# Nanobody design against an Acinetobacter SinR family protein

Target, a SinR family protein from Acinetobacter (possibly one domain of it): MAVYSISYDLYKEGQSYEALIKELKSFDSWCHLMKSYWLISTPKSADEIYEKLNKHLDKNDHVLVLQASKDFRGWLSLKGCDWIQEHI

Starting nanobody, numbered sequentially rather than by an antibody scheme: QVQLQESGGGLVQAGGSLRLSCAASGQTYSINVMGWFRQAPGKEREFVALIDFLDDDTYYADSVQGRFTISRDNAETTVYLQMNSLKPEDTAVYYCAADDVLDEDLLDEFDYWGQGTQVTVSS

Folding the sequences together gives this model.
């Protein structure tokens, strides 16, 4: 199990945005931390996660999947901090 | 810190409609999830609906799916519950609840709660 951060910048919202959100919520453990920033916990690799998300995106969209480490710092919600500490 | 104020409860005949409102005040900048729970006499509080402000995704209990609609005001930290086709079993105190963010445990404890508004559906 590893924690991944997922960030995106969608050129056009709409049906592809809805499908992307459904895909992100299909992982066993997830946290919608900021508007376009999610954390997930999964045994999948970053490449496998990317392939699942990319089905819903077009050429103009940007997405980054990056494995999180225990060395993090931020100014965020209490529940978001707790989620990270519980899964990372 | 955050105060939640419900309004719109009342008495209505079966088949009727009501619209509940909940306004959040105080330090609302961290509130990105709001929803509704209800508690009938002698029963445990149960989930009704919630909305994630970050993506506008909505969730409903099976018992209200298709009859109730949760929505929000983009300009204010306010949510609404439109309740249609009301049944006597919808009679309960309805509580507004709010939280920081949503994760996979949708029904985990919410940090903030209103005092509740009574909805009574007569047969």
């Amino acid at each position: 199990m590893a924690v991944y951060s997922i960030s995106y910048d969608l050129y056009k919202e709409g049906q592809s945005y809805e499908a992307l959100i459904k895909e992100l919520k299909s992982f066993d453990s997830w946290c919608h931390l900021m508007k376009s920033y999610w954390l997930i916990s999964t045994p999948k690799s970053a490449d496998e996660i990317y392939e699942k998300l990319n089905k819903h995106l077009d050429k103009n969209d940007h997405v980054l999947v990056l494995q999180a480490s225990k060395d993090f710092r931020g100014w965020l919600s209490l529940k978001g901090c707790d989620w990270i500490q519980e899964h990372i | 810190q955050v105060q939640l104020q419900e309004s719109g409860g009342g008495l209505v005949q079966a088949g009727g409609s009501l619209r509940l409102s909940c306004a959040a005040s105080g330090q609302t900048y961290s509130i990105n999830v709001m929803g509704w729970f209800r508690q009938a006499p002698g029963k445990e509080r149960e989930f009704v609906a919630l909305i994630d402000f970050l993506d506008d995704d909505t969730y409903y209990a099976d018992s209200v799916q298709g009859r109730f609609t949760i929505s929000r005001d983009n300009a204010e930290t306010t949510v609404y519950l439109q309740m249609n086709s009301l049944k006597p079993e919808d009679t309960a105190v309805y509580y507004c609840a709010a939280d920081d963010v949503l994760d996979e445990d949708l029904l985990d404890e919410f940090d903030y709660w209103g005092q509740g508004t009574q909805v009574t559906v007569s047969s």

All structures and binding effects described here were computed, not measured.

1. V101K replaced the binder's Val101, in CDR3, which packed against target Lys79. According to the prediction, the variant bound far worse than its parent, the starting design. No reliable bound pose emerged, and the swap was dropped. A long, charged side chain probably fitted poorly where a compact nonpolar one had rested.

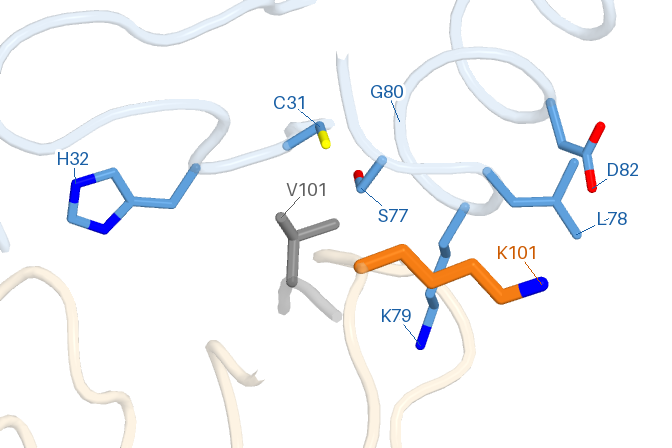
V101K overlaid on the parent's pose, with the old side chain in gray, the new one in orange and target residues, including Cys31 and Lys79, in blue. Only one of the repeated predictions is pictured each time, with dashes for its possible hydrogen bonds; the text goes by what most predictions agree on, which may be fewer bonds.

2. Y59Q changed CDR2's Tyr59, which hydrogen-bonded to and packed against target Lys25. With this swap, predicted binding improved, and the variant became the parent. Gln59 only grazed Lys25. Elsewhere, binder Asp99 gained packing on target Lys79, Glu104 a hydrogen bond to target Ser29, and Glu109 a backbone hydrogen bond to Lys79. Binder Asp55 lost its salt bridge to Lys25 and hydrogen bond to target His32, and binder Leu106 left target Trp30. The smaller side chain may have let CDR3 settle more favorably.

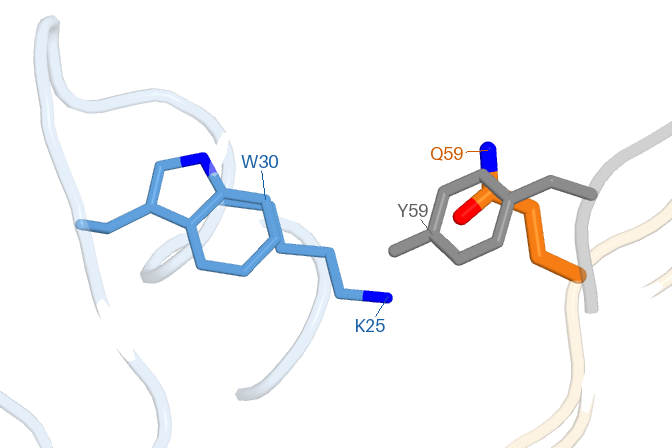
Y59Q beside target Lys25 and Trp30.

3. L102F altered CDR3's Leu102, which packed on target Trp30 and made a backbone-to-backbone hydrogen bond with target His32. Carrying it, the binder formed a weaker predicted interaction than the parent, which was retained. Phe102 kept these contacts and reached target Lys25, but binder Asp100 stopped packing on target Lys79. In this parent, the ring may have nudged the loop out of place.

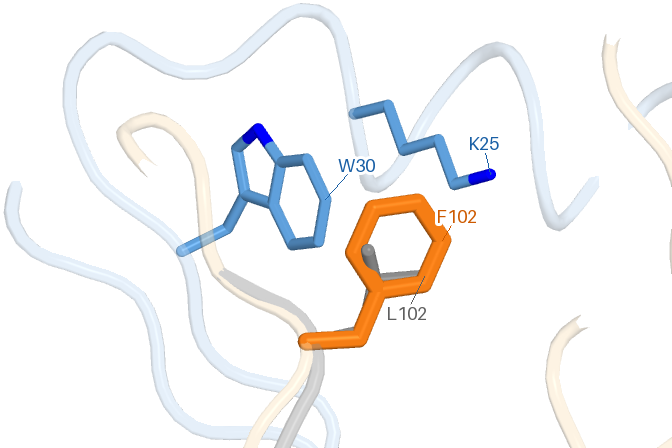
L102F with target Lys25 and Trp30.

4. D55V replaced Asp55 in the binder's CDR2, which lay against target His32. Per the model, binding moved sharply downward, and the swap was discarded. The variant had no dependable pose. Aspartate often stabilizes tight turns, so the loop's shape may have depended on it.

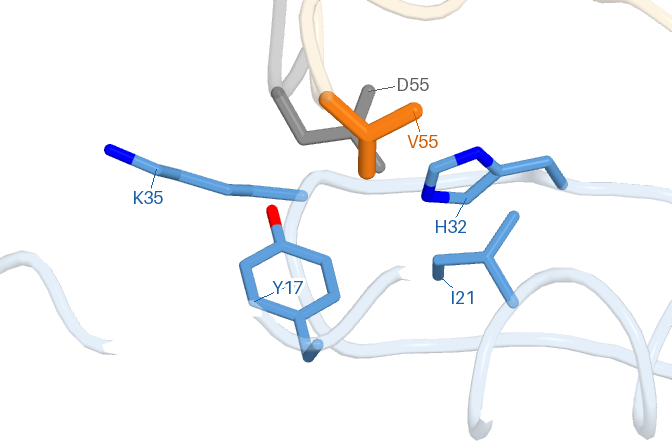
D55V near target Tyr17, Ile21, His32 and Lys35.

5. D99R/L102F changed two CDR3 residues. Asp99 packed against target Lys79 and formed a salt bridge with it, while Leu102 held target Trp30 and the backbone of His32. The variant was predicted to bind far worse than the parent and was dropped. No convincing complex formed. Since L102F alone had been less damaging, the extra loss likely came from arginine facing the like charge of Lys79.

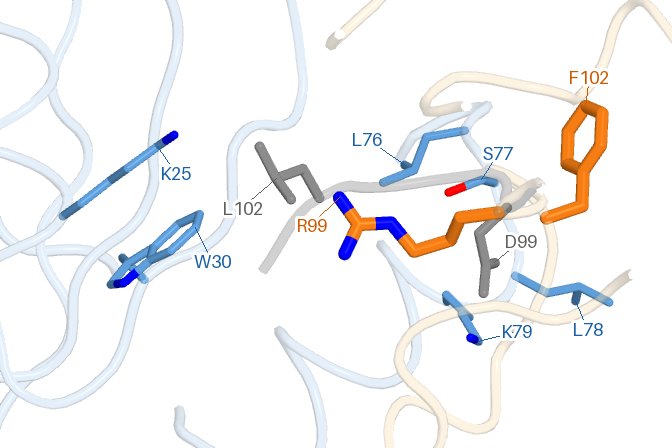
D99R/L102F overlaid on the parent's pose, near target Lys25, Trp30 and Lys79.

6. D52H replaced CDR2's Asp52, a hydrogen-bond partner of target His32. Once it was introduced, computed binding weakened greatly, so the parent stayed. The model could not place the variant with confidence. A ring was probably too bulky to reproduce the short side chain's bonding geometry.

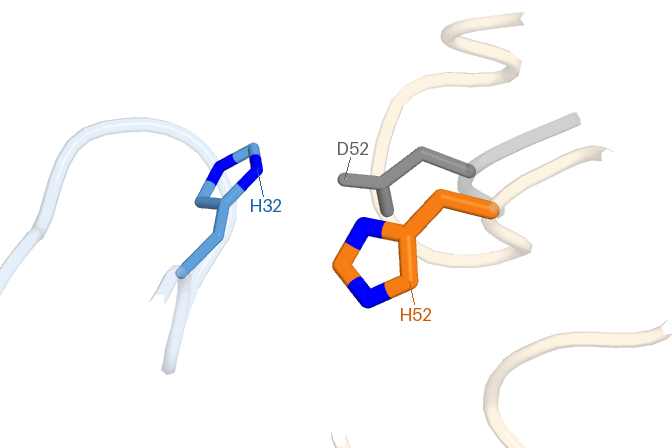
D52H next to target His32.

7. D99S shortened binder Asp99, which packed on and paired its charge with target Lys79. The predicted interaction was weaker than the parent's, and the swap was not kept. Ser99 still hydrogen-bonded to Lys79, but a neutral hydroxyl apparently could not replace the salt bridge and packing.

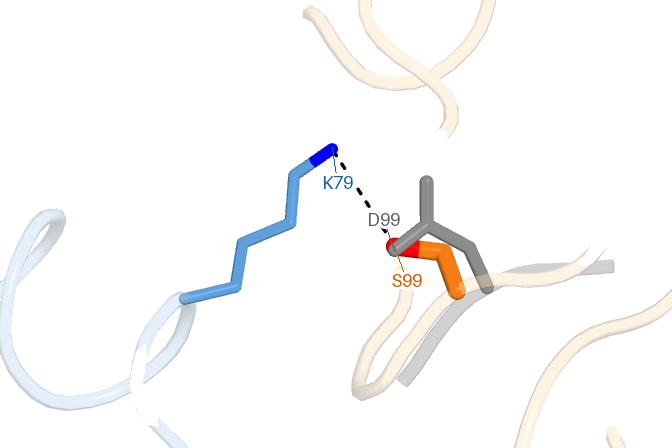
D99S next to target Lys79.

8. D55S/D57Y changed two CDR2 aspartates: Asp55, which rested on target His32, and Asp57, which formed a salt bridge with target Lys25. Modelled binding fell far below the parent's, and the pair was discarded. There was no trustworthy pose to inspect. Losing Asp55 may have mattered, as in step 4, but the two effects could not be separated.

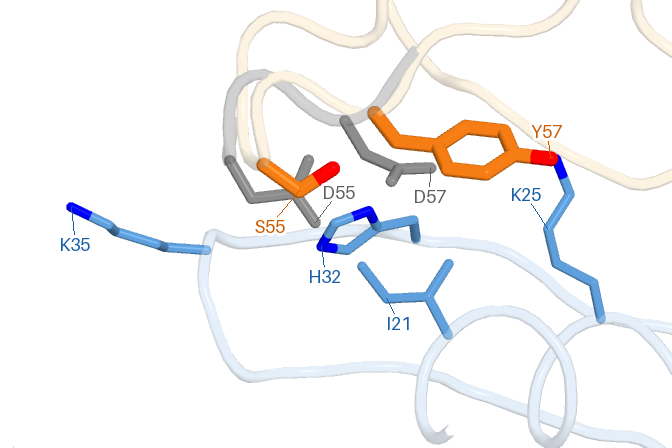
D55S/D57Y near target Ile21, Lys25, His32 and Lys35.

9. D52N/L106F altered binder Asp52, hydrogen-bonded to target His32, and CDR3's Leu106, which only brushed target Lys79. According to the prediction, the variant bound about as well as the parent, which remained in place. Asn52 kept the hydrogen bond, and Phe106 made no lasting target contact. Binder Gln59 gained a hydrogen bond to target Lys25, while binder Asp111 lost a salt bridge to Lys79. Position 52 seemed to need a small hydrogen-bonding group more than a charge.

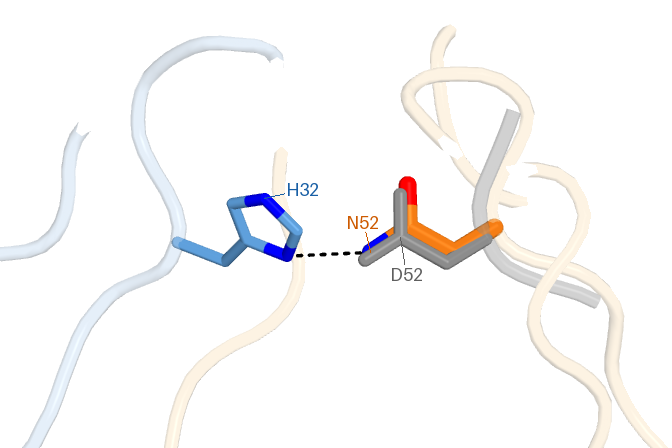
The D52N swap next to target His32.

10. L54Y enlarged CDR2's Leu54, which packed on target His32 and Met34. With tyrosine there, predicted binding weakened, and the parent was kept. Tyr54 additionally reached target Leu33 and Lys35 and hydrogen-bonded to the Leu33 backbone, but binder Asp100 lost its packing on target Lys79. The extra bulk may have shifted the binder at CDR3's expense.

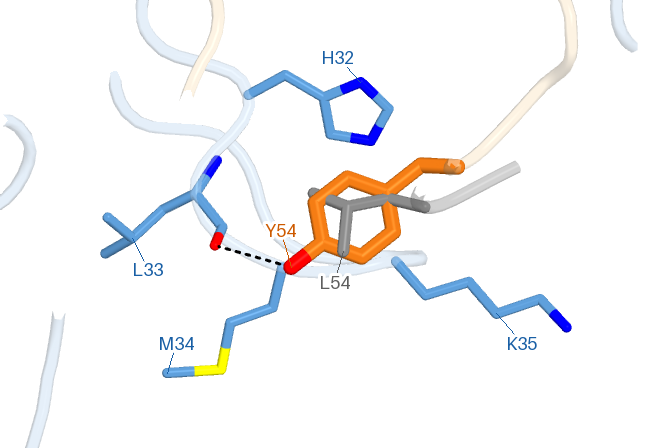
L54Y along target His32, Leu33, Met34 and Lys35.

11. L54W replaced the same binder leucine, lying on target His32 and Met34. This variant's computed interaction was weaker than the parent's, and it was set aside. Trp54 spread from target His32 to Lys35. Binder Asp55 and Asp57 gained packing on target Ile21, and Asp57 a salt bridge to target Lys22. However, Asp55 left His32, and binder Asp100 and Asp111 lost their holds on target Lys79. Again, a large ring seemed to displace the rest of the interface.

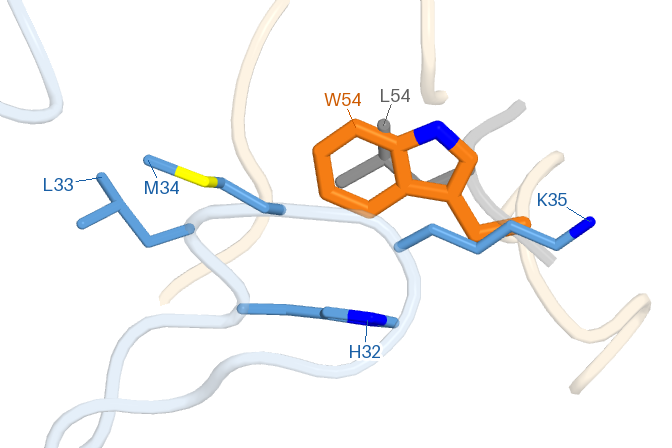
L54W along target His32, Leu33, Met34 and Lys35.

12. D100W changed CDR3's Asp100, which packed against target Ser77 and Lys79. Per the model, binding moved downward, and the swap was dropped. No reliable pose was found, possibly because tryptophan was too large to sit so close to the target.

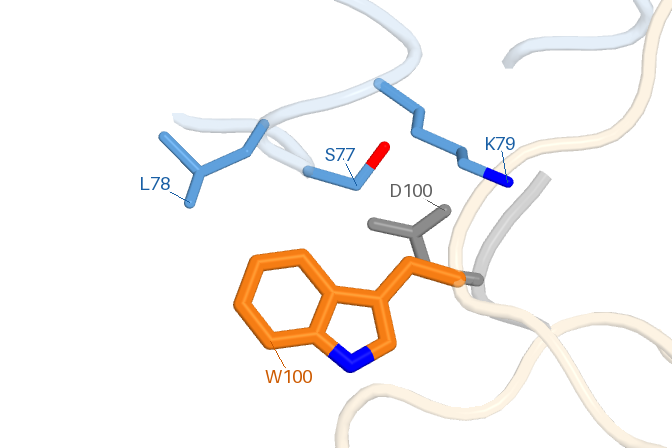
D100W overlaid on the parent's pose, near target Ser77, Leu78 and Lys79.

13. L54V trimmed binder Leu54, in contact with target His32 and Met34. The variant was predicted to bind far worse than the parent and was not carried forward. Its placement on the target was uncertain. Valine, shorter and branched nearer the backbone, probably could not fill the space. With steps 10 and 11, this suggested a narrow size preference.

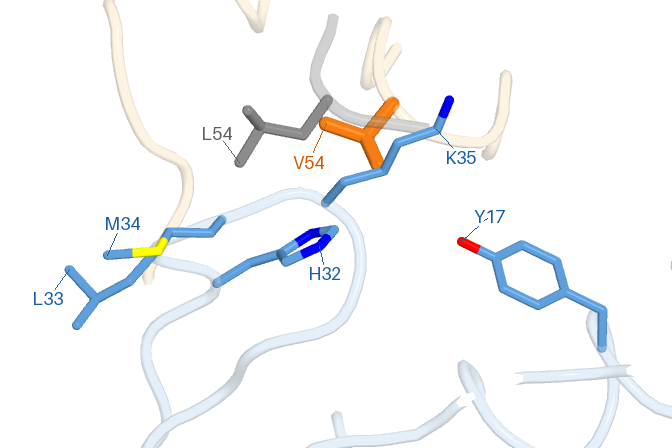
L54V near target Tyr17, His32, Met34 and Lys35.

14. V101E replaced binder Val101, which in this parent packed on target Cys31 and Lys79. With glutamate introduced, expected binding weakened severely, so the parent stayed. The model gave no credible pose. Both charges had now fared badly here, suggesting that nonpolar packing mattered more than pairing with Lys79.

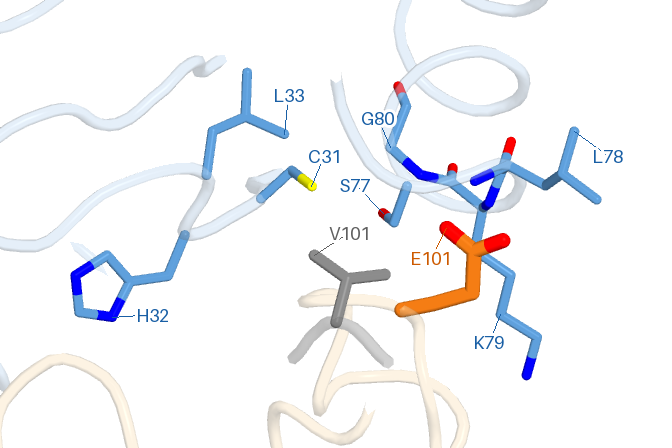
V101E overlaid on the parent's pose, near target Cys31, His32 and Lys79.

15. E104Y changed CDR3's Glu104, which hydrogen-bonded to target Ser29, Trp83 and the Trp30 backbone, paired its own backbone with that of Trp30, and packed on Ser29 and Trp30. The predicted interaction was far weaker than the parent's, and the swap was discarded. No dependable complex resulted. Tyrosine presumably could not stand in for a carboxylate at the center of this network.

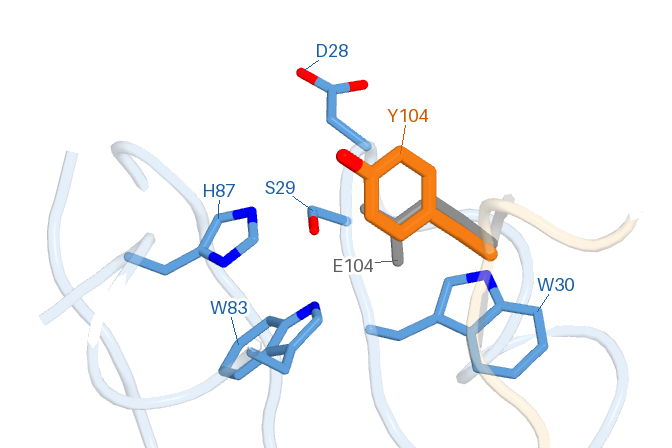
E104Y near target Ser29, Trp30, Trp83 and His87.

16. D52P replaced binder Asp52, whose side chain hydrogen-bonded to target His32. Modelled binding dropped steeply relative to the parent, which was retained. The variant lacked a convincing pose. Proline offers no side-chain hydrogen bond and may also have distorted CDR2.

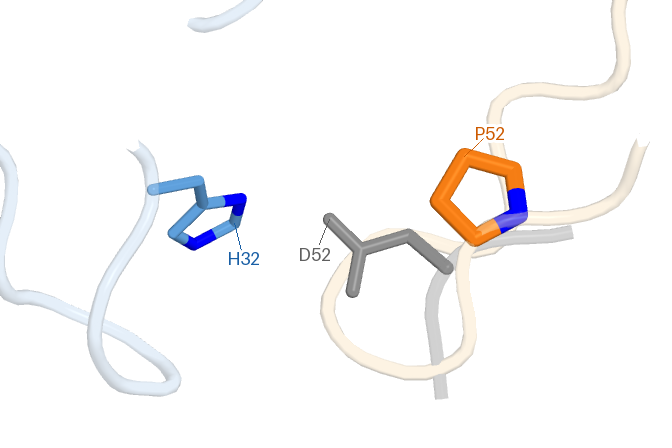
D52P next to target His32.

17. D57F/L102F changed binder Asp57, salt-bridged to target Lys25, and binder Leu102, which held target Trp30 and the His32 backbone. According to the prediction, the variant bound better than the parent, and it became the new parent. Phe57 packed on Tyr17, Glu18 and Ile21 of a target helix, while Phe102 kept the leucine's contacts and added Lys25. Because L102F alone had lowered predicted binding, the gain appeared to require Phe57, probably through nonpolar packing on the helix. D57F was never tried alone, so whether the rings cooperated remained open.

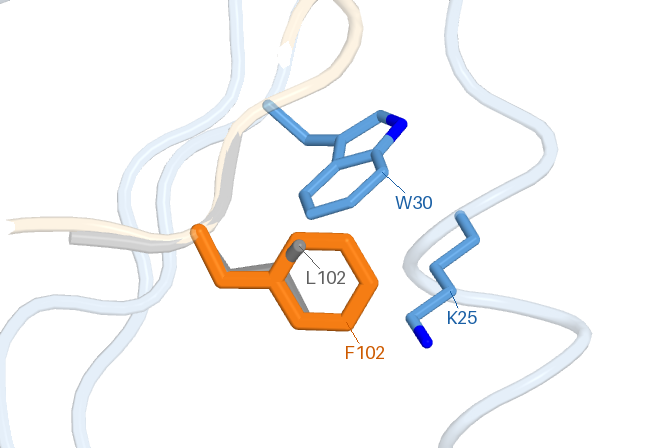
The L102F swap with target Lys25 and Trp30.

18. D100T replaced binder Asp100, which now only skimmed target Ser77 and Lys79. With threonine in place, predicted binding stayed about the same, and the swap was not adopted. Thr100 touched the same residues just as lightly, so a small side chain seemed sufficient, charged or not.

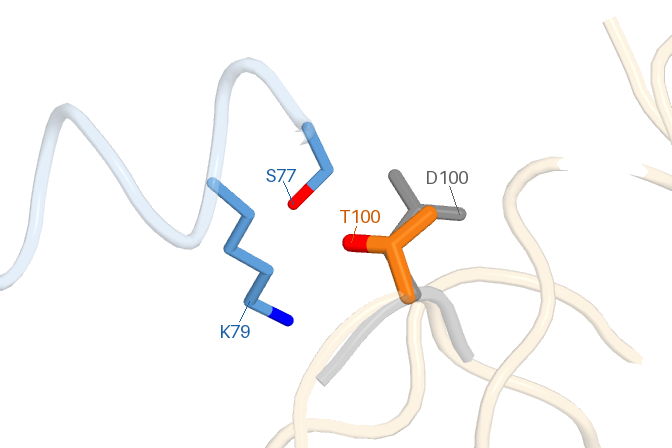
D100T near target Ser77 and Lys79.

19. D103Y changed CDR3's Asp103, which packed on target Cys31 and Trp83. Carrying it, the binder formed a stronger predicted interaction than the parent, and the swap was kept. Tyr103 retained these contacts and also packed on target Lys79. An aromatic ring likely suited this largely nonpolar patch better than a carboxylate did.

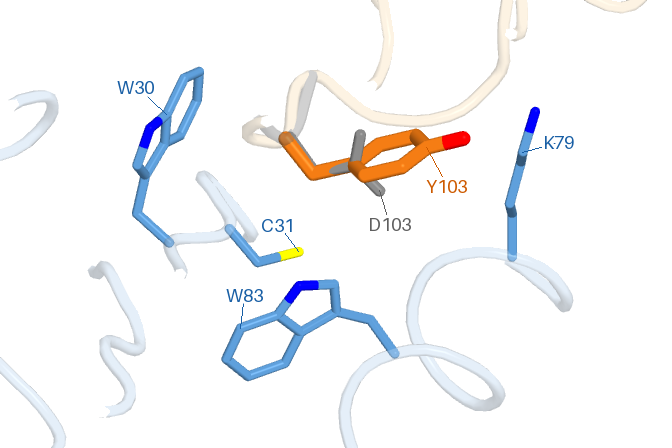
D103Y among target Trp30, Cys31, Lys79 and Trp83.

The best design, from step 19, carried D57F/Y59Q/L102F/D103Y. It was predicted to bind far better than the starting nanobody, with moderate confidence in the modelled interface.

Final sequence: QVQLQESGGGLVQAGGSLRLSCAASGQTYSINVMGWFRQAPGKEREFVALIDFLDDFTQYADSVQGRFTISRDNAETTVYLQMNSLKPEDTAVYYCAADDVFYEDLLDEFDYWGQGTQVTVSS

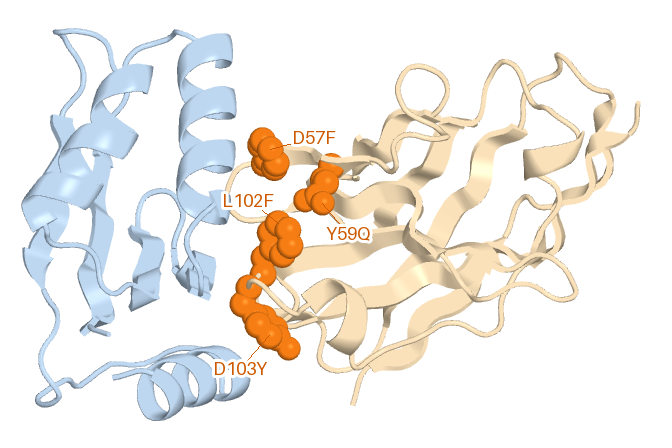
The final complex, with the target in pale blue, the binder in pale orange and side chains that differ from the start as orange spheres.

The predictions favored a binder that gripped the target's Ser29–Met34 strand. In CDR3, positions 102 and 104 paired with the strand's backbone, and Glu104 added hydrogen bonds to target Ser29 and Trp83. In CDR2, the preferred residues around target His32 were aspartate or asparagine at 52, leucine at 54 and aspartate at 55. Target Lys79 was best met by an acid at binder position 99 and compact, nonpolar Val101, with a small residue at 100.

Aromatic rings were favored at binder position 103, against target Cys31, Lys79 and Trp83, and at 57 and 102 together, around target Ile21, Lys25 and Trp30. Glutamine was preferred to tyrosine at 59. The predictions argued against charge at 101, loss of the acid at 99, histidine or proline at 52, valine at 54 or 55, and large rings at 54, 100 or 104. Added local contacts did not help predicted binding when they came with a looser hold on target Lys79.